# Side-chain swaps in a nanobody against a bacterial DUF503 family protein

The surface covered by this nanobody lay on a bacterial DUF503 family protein, where a helix ran beside the edge of a β-sheet. The helix presented acidic side chains and a hydrophobic patch, while the strands offered exposed backbone and several arginines.

Target sequence: MDDIRVTTGMLVLDLRLPHATSLKERRQELRSLLDRLRRLEFAAAQVGPADLQQRAFVAVSTVSGAPAQLEERLDQAEALAFGTAFEVSVLRRETGVWSGPSAW

Starting nanobody: EVQLVESGGGLVQAGGSLRLSCAASGFPVSSYKMYWYRQAPGKQRVVVASISRSGTPIVSNSVKGRFTISRDNAKNTVYLQMNSLKPEDTAVYYCARDGSPGDDDSDHWGQGTQVTVSS

The two are predicted to dock like this:
């Protein structure tokens, strides 16, 4: 068995819905995205200001034992966001790797 | 030194096509997720397309079926093929490496290339 290897990843997305005319409309679009992310087993949450009528920020995170799989998972999360009615900017995409001791 | 140089923009009639190029130096484009952003007048930069390290392309909903992102690793260049252009595609188009313009860890942007679509 190789060393323990943990890869983590995080996205912060800036989501704009410029044609929204109410906070309810924006909340519905955001809830749909969060539900789909969670169904794919991402940890996902709205972050930052919660009551902007036409804008929202979402944090997404995930973990994997394989760096290549982690990158593919973050791409999957971005693809979900790109497929919504939101105009998307990626504020942050970050990965980290931790390897356990090799004293076995 | 990391540099990104966008080219290929211009004035085109609606329904026309353009191919944008992003020539990169200082790093291999195959080692990073590469993005095309655009910024229309008075608006913020938004993602139009991305291509993963493995070469998997993704496009935003607003350009799906019309734009294609691709990469030539030998030329260290990323492309954006834009077909069926509409006046709402008028913007400055930017190439970016990993991250976004609002991220302090974002890699360099190019100066951008203007695309103007007339009706």
């Amino acid at each position: 068995m190789d060393d323990i290897r943990v890869t983590t990843g995080m996205l912060v997305l800036d989501l704009r819905l410029p044609h929204a005319t109410s906070l309810k409309e924006r909340r519905q679009e955001l809830r749909s995205l969060l539900d789909r992310l969670r169904r794919l087993e991402f940890a996902a949450a709205q972050v930052g200001p919660a009551d902007l009528q036409q804008r929202a920020f979402v944090a997404v995170s995930t973990v994997s034992g394989a760096p290549a799989q982690l990158e593919e998972r973050l791409d999957q999360a971005e693809a979900l966001a790109f497929g919504t009615a939101f105009e998307v900017s990626v504020l942050r995409r970050e990965t980290g790797v931790w390897s356990g001791p090799s004293a076995w | 030194e990391v540099q990104l140089v966008e080219s290929g923009g211009g004035l085109v009639q609606a329904g026309g096509s353009l191919r944008l190029s992003c020539a990169a130096s200082g790093f291999p484009v195959s080692s990073y997720k590469m993005y095309w952003y655009r910024q229309a007048p008075g608006k913020q930069r938004v993602v139009v397309a991305s291509i993963s390290r493995s070469g998997t392309p993704i496009v935003s909903n607003s350009v799906k079926g019309r734009f294609t992102i691709s990469r030539d690793n030998a030329k260290n260049t990323v492309y954006l093929q834009m077909n069926s252009l509409k006046p709402e595609d008028t913007a400055v188009y930017y190439c970016a490496r990993d991250g976004s313009p609002g991220d302090d860890d974002s890699d360099h942007w190019g100066q951008g290339t203007q695309v103007t679509v007339s009706s």

All structures and binding effects described here were computed, and would need to be confirmed by experiment. Numbering runs sequentially along each chain and follows no antibody scheme.

In the starting model, the nanobody's framework met the target strand from Glu87 to Val90, its CDR1 and CDR2 loops faced the helix, and CDR3 reached target Arg92. Each candidate was made from the template, meaning the best design at that point. Every swap was in the binder.

1. Ser52 in CDR2, which grazed target Asp75, was changed to Val. The variant showed poorer predicted binding and was set aside. No reliable pose emerged, but a branched, nonpolar side chain may have been ill suited to a place beside the acidic helix.

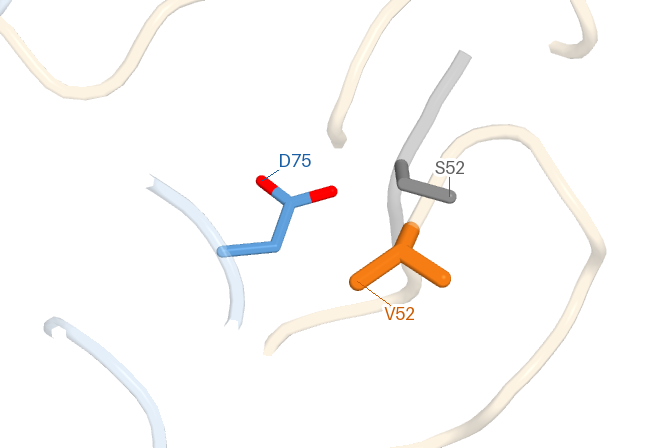
Ser52 to Val near target Asp75, with the old side chain gray, the new one orange and target residues blue. Only one of the repeated predictions is pictured each time, with dashes for its possible hydrogen bonds; the text follows the consensus of the predictions, so the two can differ.

2. Arg53 to Lys in CDR2 was paired with Asp103 to Tyr in CDR3. Arg53 had rested on target Glu71 in a salt bridge, close to the like charge of target Arg93, and Asp103 had bridged to target Arg92. Checked in silico, the pair looked like an upgrade and became the template. Lys53 kept its salt bridge without the close approach to Arg93, while Tyr103 found no steady partner. Reduced repulsion was a plausible cause, although neither swap was tested alone.

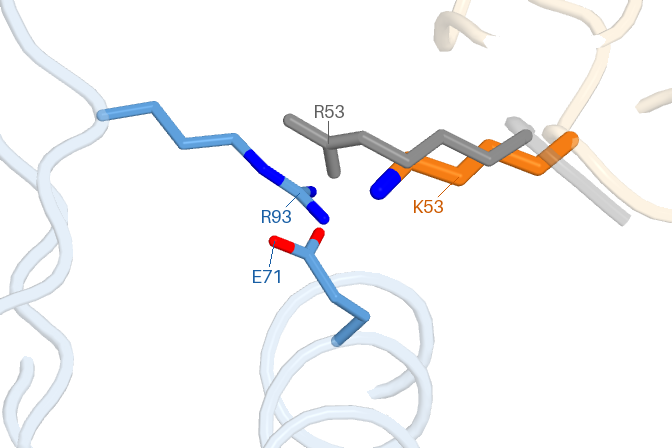
Arg53 to Lys, with target Glu71 and Arg93.

3. Lys33 in CDR1, which formed salt bridges with target Asp75 and Glu78 near target Arg93, was changed to Tyr. With Tyr installed, the nanobody was expected to be a far inferior binder, and the template stood. The candidate could not be placed confidently, probably because a neutral ring could not replace a charge shared between two carboxylates.

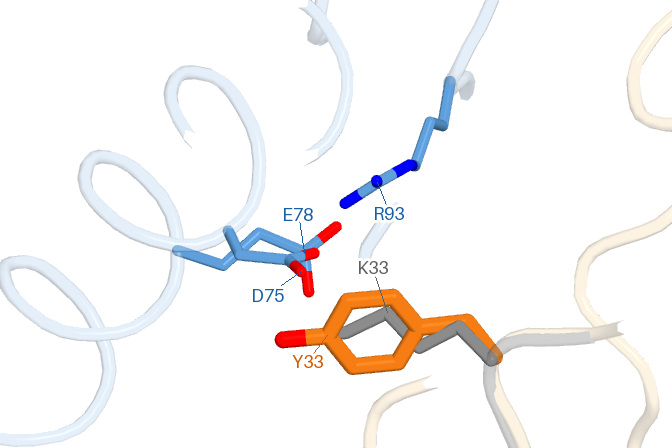
Lys33 to Tyr, laid onto the earlier design's pose, with target Asp75, Glu78 and Arg93.

4. Ser52, lightly in contact with target Asp75, was changed to Tyr. On this prediction, the swap made binding much weaker, and it was dropped. As with Val, no dependable pose resulted, suggesting that the site had little room for anything larger than serine.

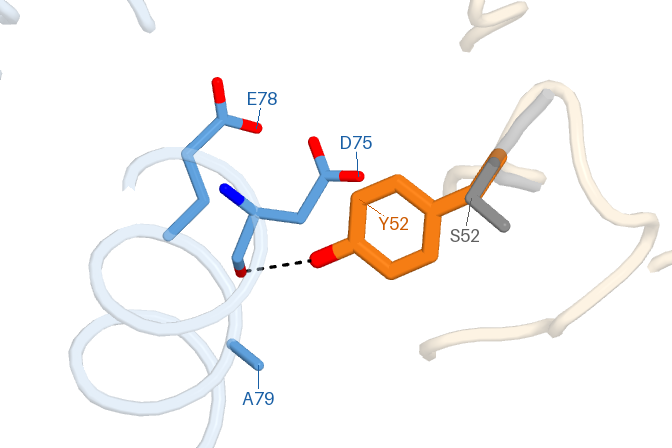
Ser52 to Tyr, with target Asp75, Glu78 and Ala79.

5. Gly99 in CDR3, which had no regular target contact, was changed to Asn. Computed binding afterward was about the same, so the template stayed. Asn99 brushed target Arg93, while binder Pro101 lost its packing against target Val90. Neither difference appeared to matter much.

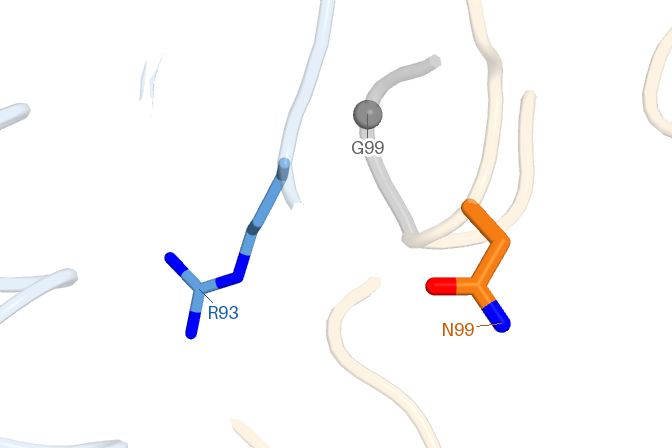
Gly99 to Asn near target Arg93, with the old binder laid onto the new pose.

6. Ser100, another CDR3 residue without a steady partner, was changed to Ala. The variant showed essentially unchanged predicted binding and was not kept. Ala100 just reached target Val90, and binder Lys53 settled against target Glu71, apparently to little effect.

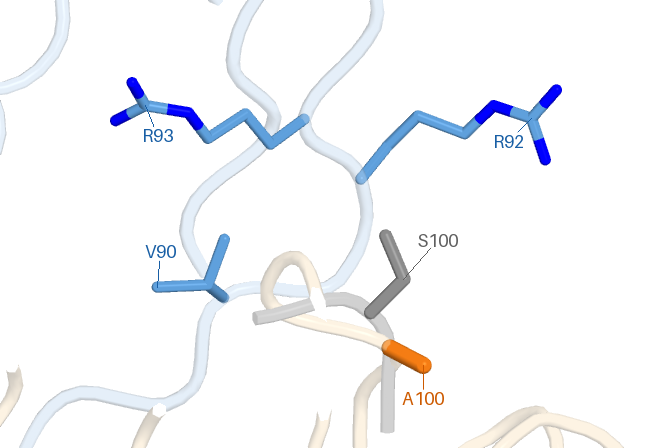
Ser100 to Ala, with target Val90, Arg92 and Arg93.

7. Pro28 to Thr in CDR1 was combined with Gly102 to Val in CDR3. Neither original residue had a lasting target contact. In silico, the pair looked like a wash, and the template was retained. The new side chains also found no partners, and binder Pro101 came away from target Val90.

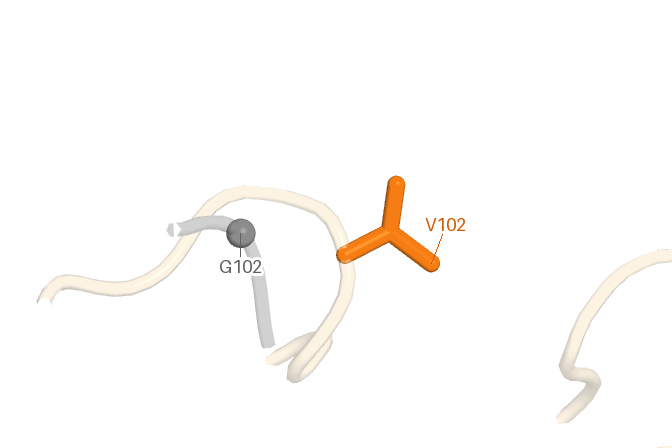
Gly102 to Val, with no target residue close enough to be drawn.

8. Ser50 in CDR2, at the edge of target Phe82, was changed to Phe. With this swap installed, the nanobody was predicted to be an inferior binder and was passed over. The ring did lie against target Asp75 and Phe82, so added contact was no guarantee of benefit. It may have crowded the helix or shielded the aspartate from water.

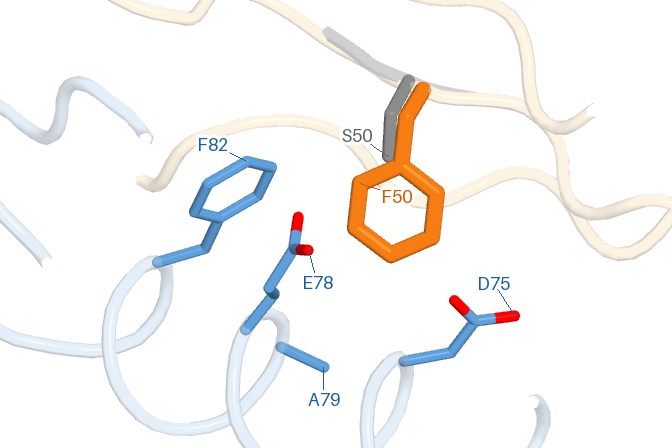
Ser50 to Phe, with target Asp75, Glu78, Ala79 and Phe82.

9. Ile58 in CDR2, seated on target Ala79 and Phe82, was changed to Phe. By this prediction, the swap made binding weaker, and Ile remained. Phe58 met the same two residues, which suggested that the patch accommodated a large, rigid ring less comfortably than an aliphatic group.

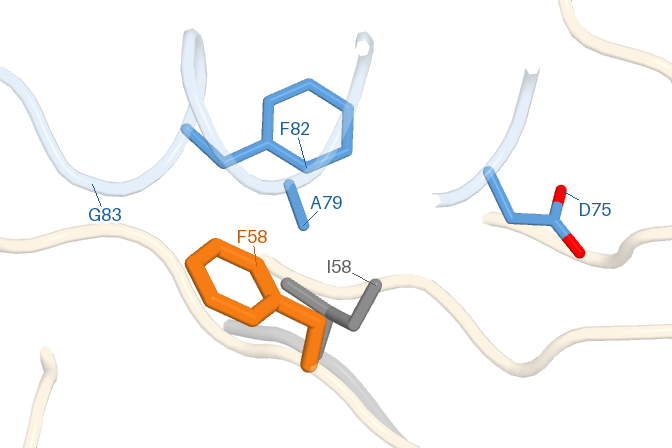
Ile58 to Phe, with target Asp75, Ala79, Phe82 and Gly83.

10. Asp98 to Gln and Asp105 to Glu were made together in CDR3. Asp98 had only skimmed target Arg93, and Asp105 had no steady contact. Modelled binding after the swaps was about the same, leaving the template in place. Gln98 leaned on Arg93, Glu105 stayed free, and binder Pro101 lost contact with target Val90. Gain and loss may have cancelled, or both may have been minor.

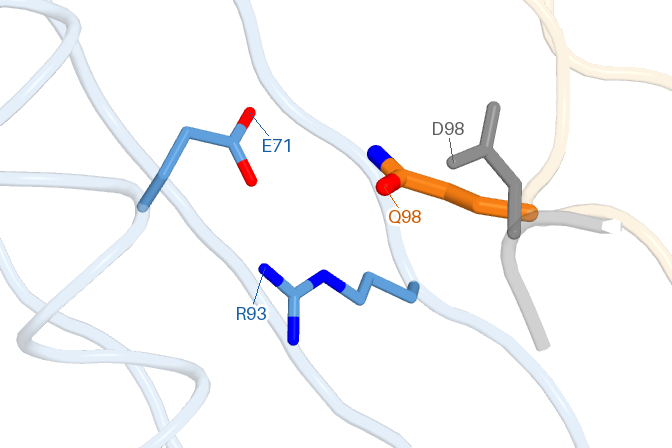
Asp98 to Gln, with target Glu71 and Arg93.

11. Ser52 to Tyr was combined with Gly99 to Leu. The serine had lightly touched target Asp75, and the glycine had no partner. The variant showed far poorer predicted binding and was discarded. It had no trustworthy pose. Tyr52 alone had behaved similarly and was probably responsible, leaving the effect of Leu99 unknown.

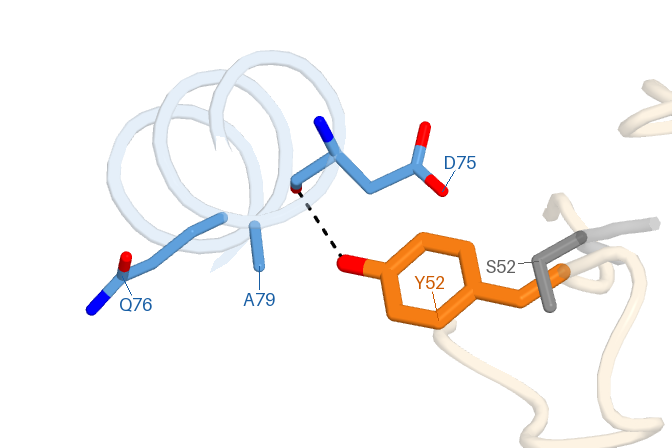
Ser52 to Tyr, with target Asp75, Gln76 and Ala79.

12. Ser50 to Phe was paired with Pro101 to Phe in CDR3. Ser50 had bordered target Phe82, and Pro101 had rested on target Val90. Checked by computation, the pair looked like a downgrade and was not adopted. Phe50 pressed against target Asp75, Glu78 and Phe82, and Phe101 kept the Val90 contact, but binder Tyr37 lost its hydrogen bond to that valine's backbone. Phe50, already unfavorable alone, could have accounted for the result.

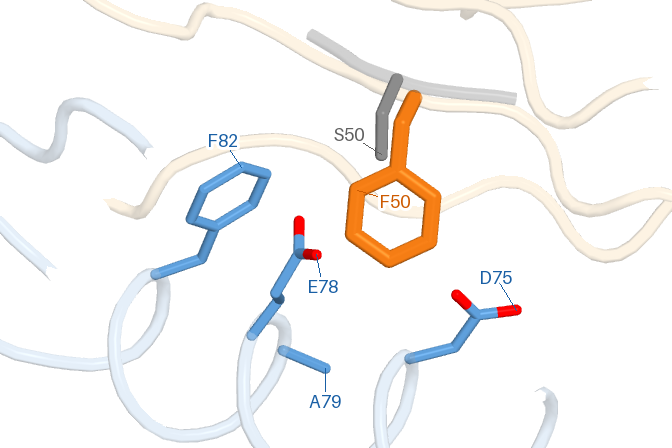
Ser50 to Phe, with target Asp75, Glu78, Ala79 and Phe82.

13. Asp98, in marginal contact with target Arg93, was changed to Gln on its own. With Gln installed, the nanobody was expected to be a roughly equivalent binder, and Asp was retained. Gln98 again lay against Arg93, this time with no loss elsewhere. A negative charge therefore seemed dispensable here in this template.

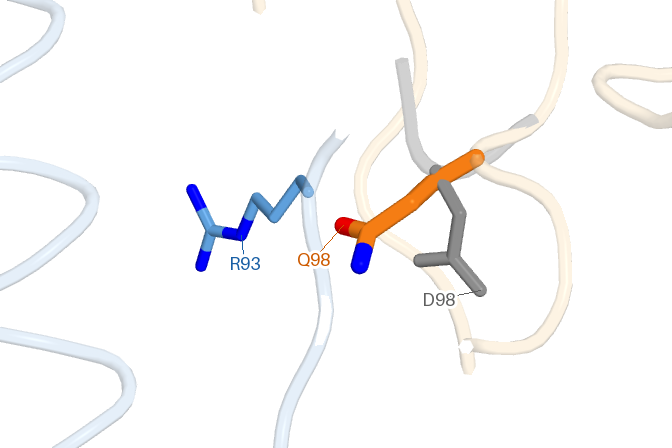
Asp98 to Gln, with target Arg93.

14. Ser50 to Ile was combined with Asp105 to Thr. Ser50 had grazed target Phe82, whereas Asp105 had no consistent contact. On this prediction, the swaps made binding much weaker, and both were dropped. No pose could be assigned with confidence. Given the Phe50 candidates, bulk at position 50 was the likelier cause, though Ile was not tested alone.

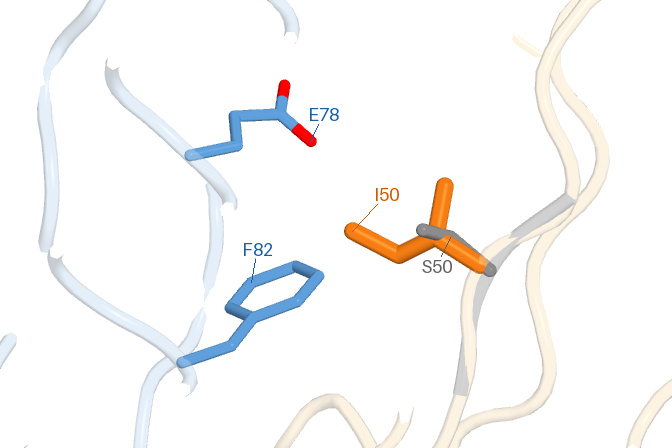
Ser50 to Ile, laid onto the earlier design's pose, with target Glu78 and Phe82.

15. Gly102 to Val and Asp105 to Val altered two CDR3 residues that lacked steady contacts. Predicted binding afterward was stronger, and this candidate became the template. Val102 nestled against target Ser89 and Leu91, while Val105 had no regular partner. Binder Tyr103 gained a hydrogen bond to target Arg55, and binder Pro101 left target Val90. Since Val102 had made no such contacts in candidate 7, the two valines may have repositioned the loop together.

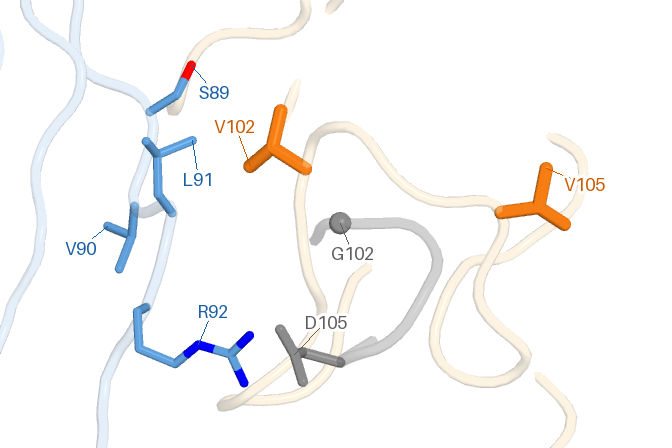
Gly102 to Val and Asp105 to Val, with target Ser89, Val90, Leu91 and Arg92.

16. Ile58, still on target Ala79 and Phe82, was changed to Val. The variant showed better predicted binding and became the template. Val58 preserved both contacts, and binder Lys33 gained packing against target Asp75. Removing one carbon may have let the helix sit closer, consistent with the poorer result for the larger Phe.

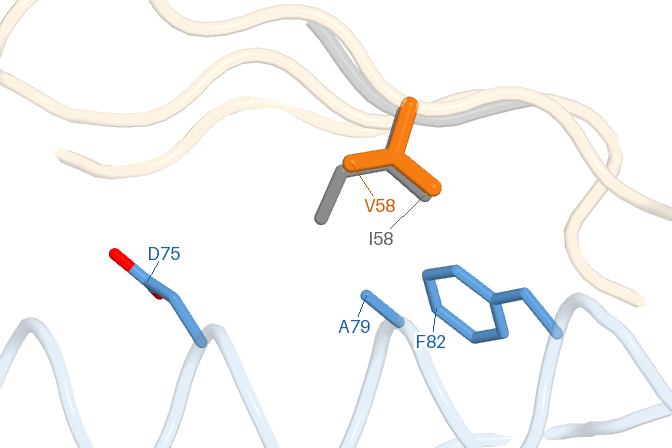
Ile58 to Val, with target Asp75, Ala79 and Phe82.

17. Val59 to Leu in CDR2 was paired with Ser100 to Trp. The old residues had lightly touched target Phe82 and Val90, respectively. In silico, the pair looked like a downgrade, and the template stood. Leu59 still only brushed Phe82, and Trp100 had no stable contact. These small differences did not explain the outcome.

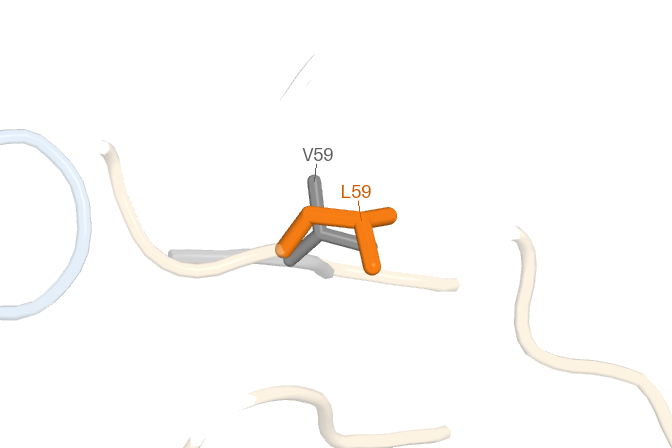
Val59 to Leu, with no target residue close enough to be drawn.

Candidate 16 was the best overall, with predicted binding far better than that of the start and a confidently modelled interface. It carried Arg53 to Lys, Ile58 to Val, Gly102 to Val, Asp103 to Tyr and Asp105 to Val.

Final nanobody: EVQLVESGGGLVQAGGSLRLSCAASGFPVSSYKMYWYRQAPGKQRVVVASISKSGTPVVSNSVKGRFTISRDNAKNTVYLQMNSLKPEDTAVYYCARDGSPVYDVSDHWGQGTQVTVSS

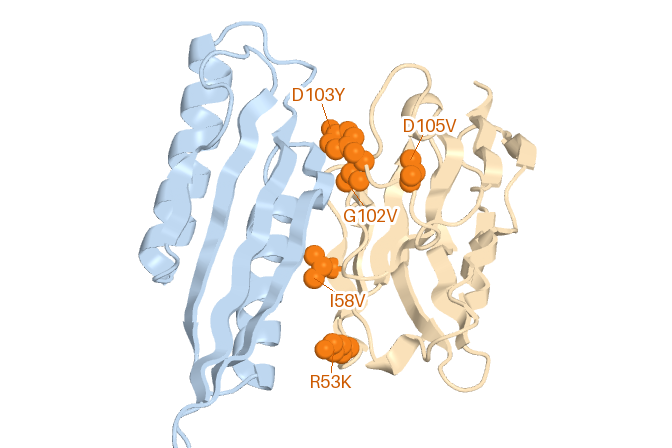
The final complex, with the target pale blue, the binder pale orange and side chains that differ from the start as orange spheres.

Along the target helix, the predictions favored complementary charge and compact side chains. Binder Lys33 bridged target Asp75 and Glu78, binder Lys53 paired with target Glu71, and binder Tyr35 hydrogen-bonded to target Glu78. The small aliphatic Val58 suited the target's Ala79 and Phe82 patch.

The framework contacts were never varied, but persisted in the final model. Binder Tyr37, Arg45, Val47 and Asn61 made hydrogen bonds involving backbone with target Val90, Ser89, Val88 and Phe82, respectively. In the favored CDR3, Asp98 bridged to target Arg93, Val102 lay on target Ser89, and Tyr103 covered target Leu91 while hydrogen-bonding to target Asp14 and Arg55. The retained CDR3 swaps all arrived in paired changes, so their separate contributions remained uncertain.

The predictions argued against replacing the charge at binder position 33 with a ring, enlarging Ser50 or Ser52, placing Phe at position 58, or combining Leu59 with Trp100.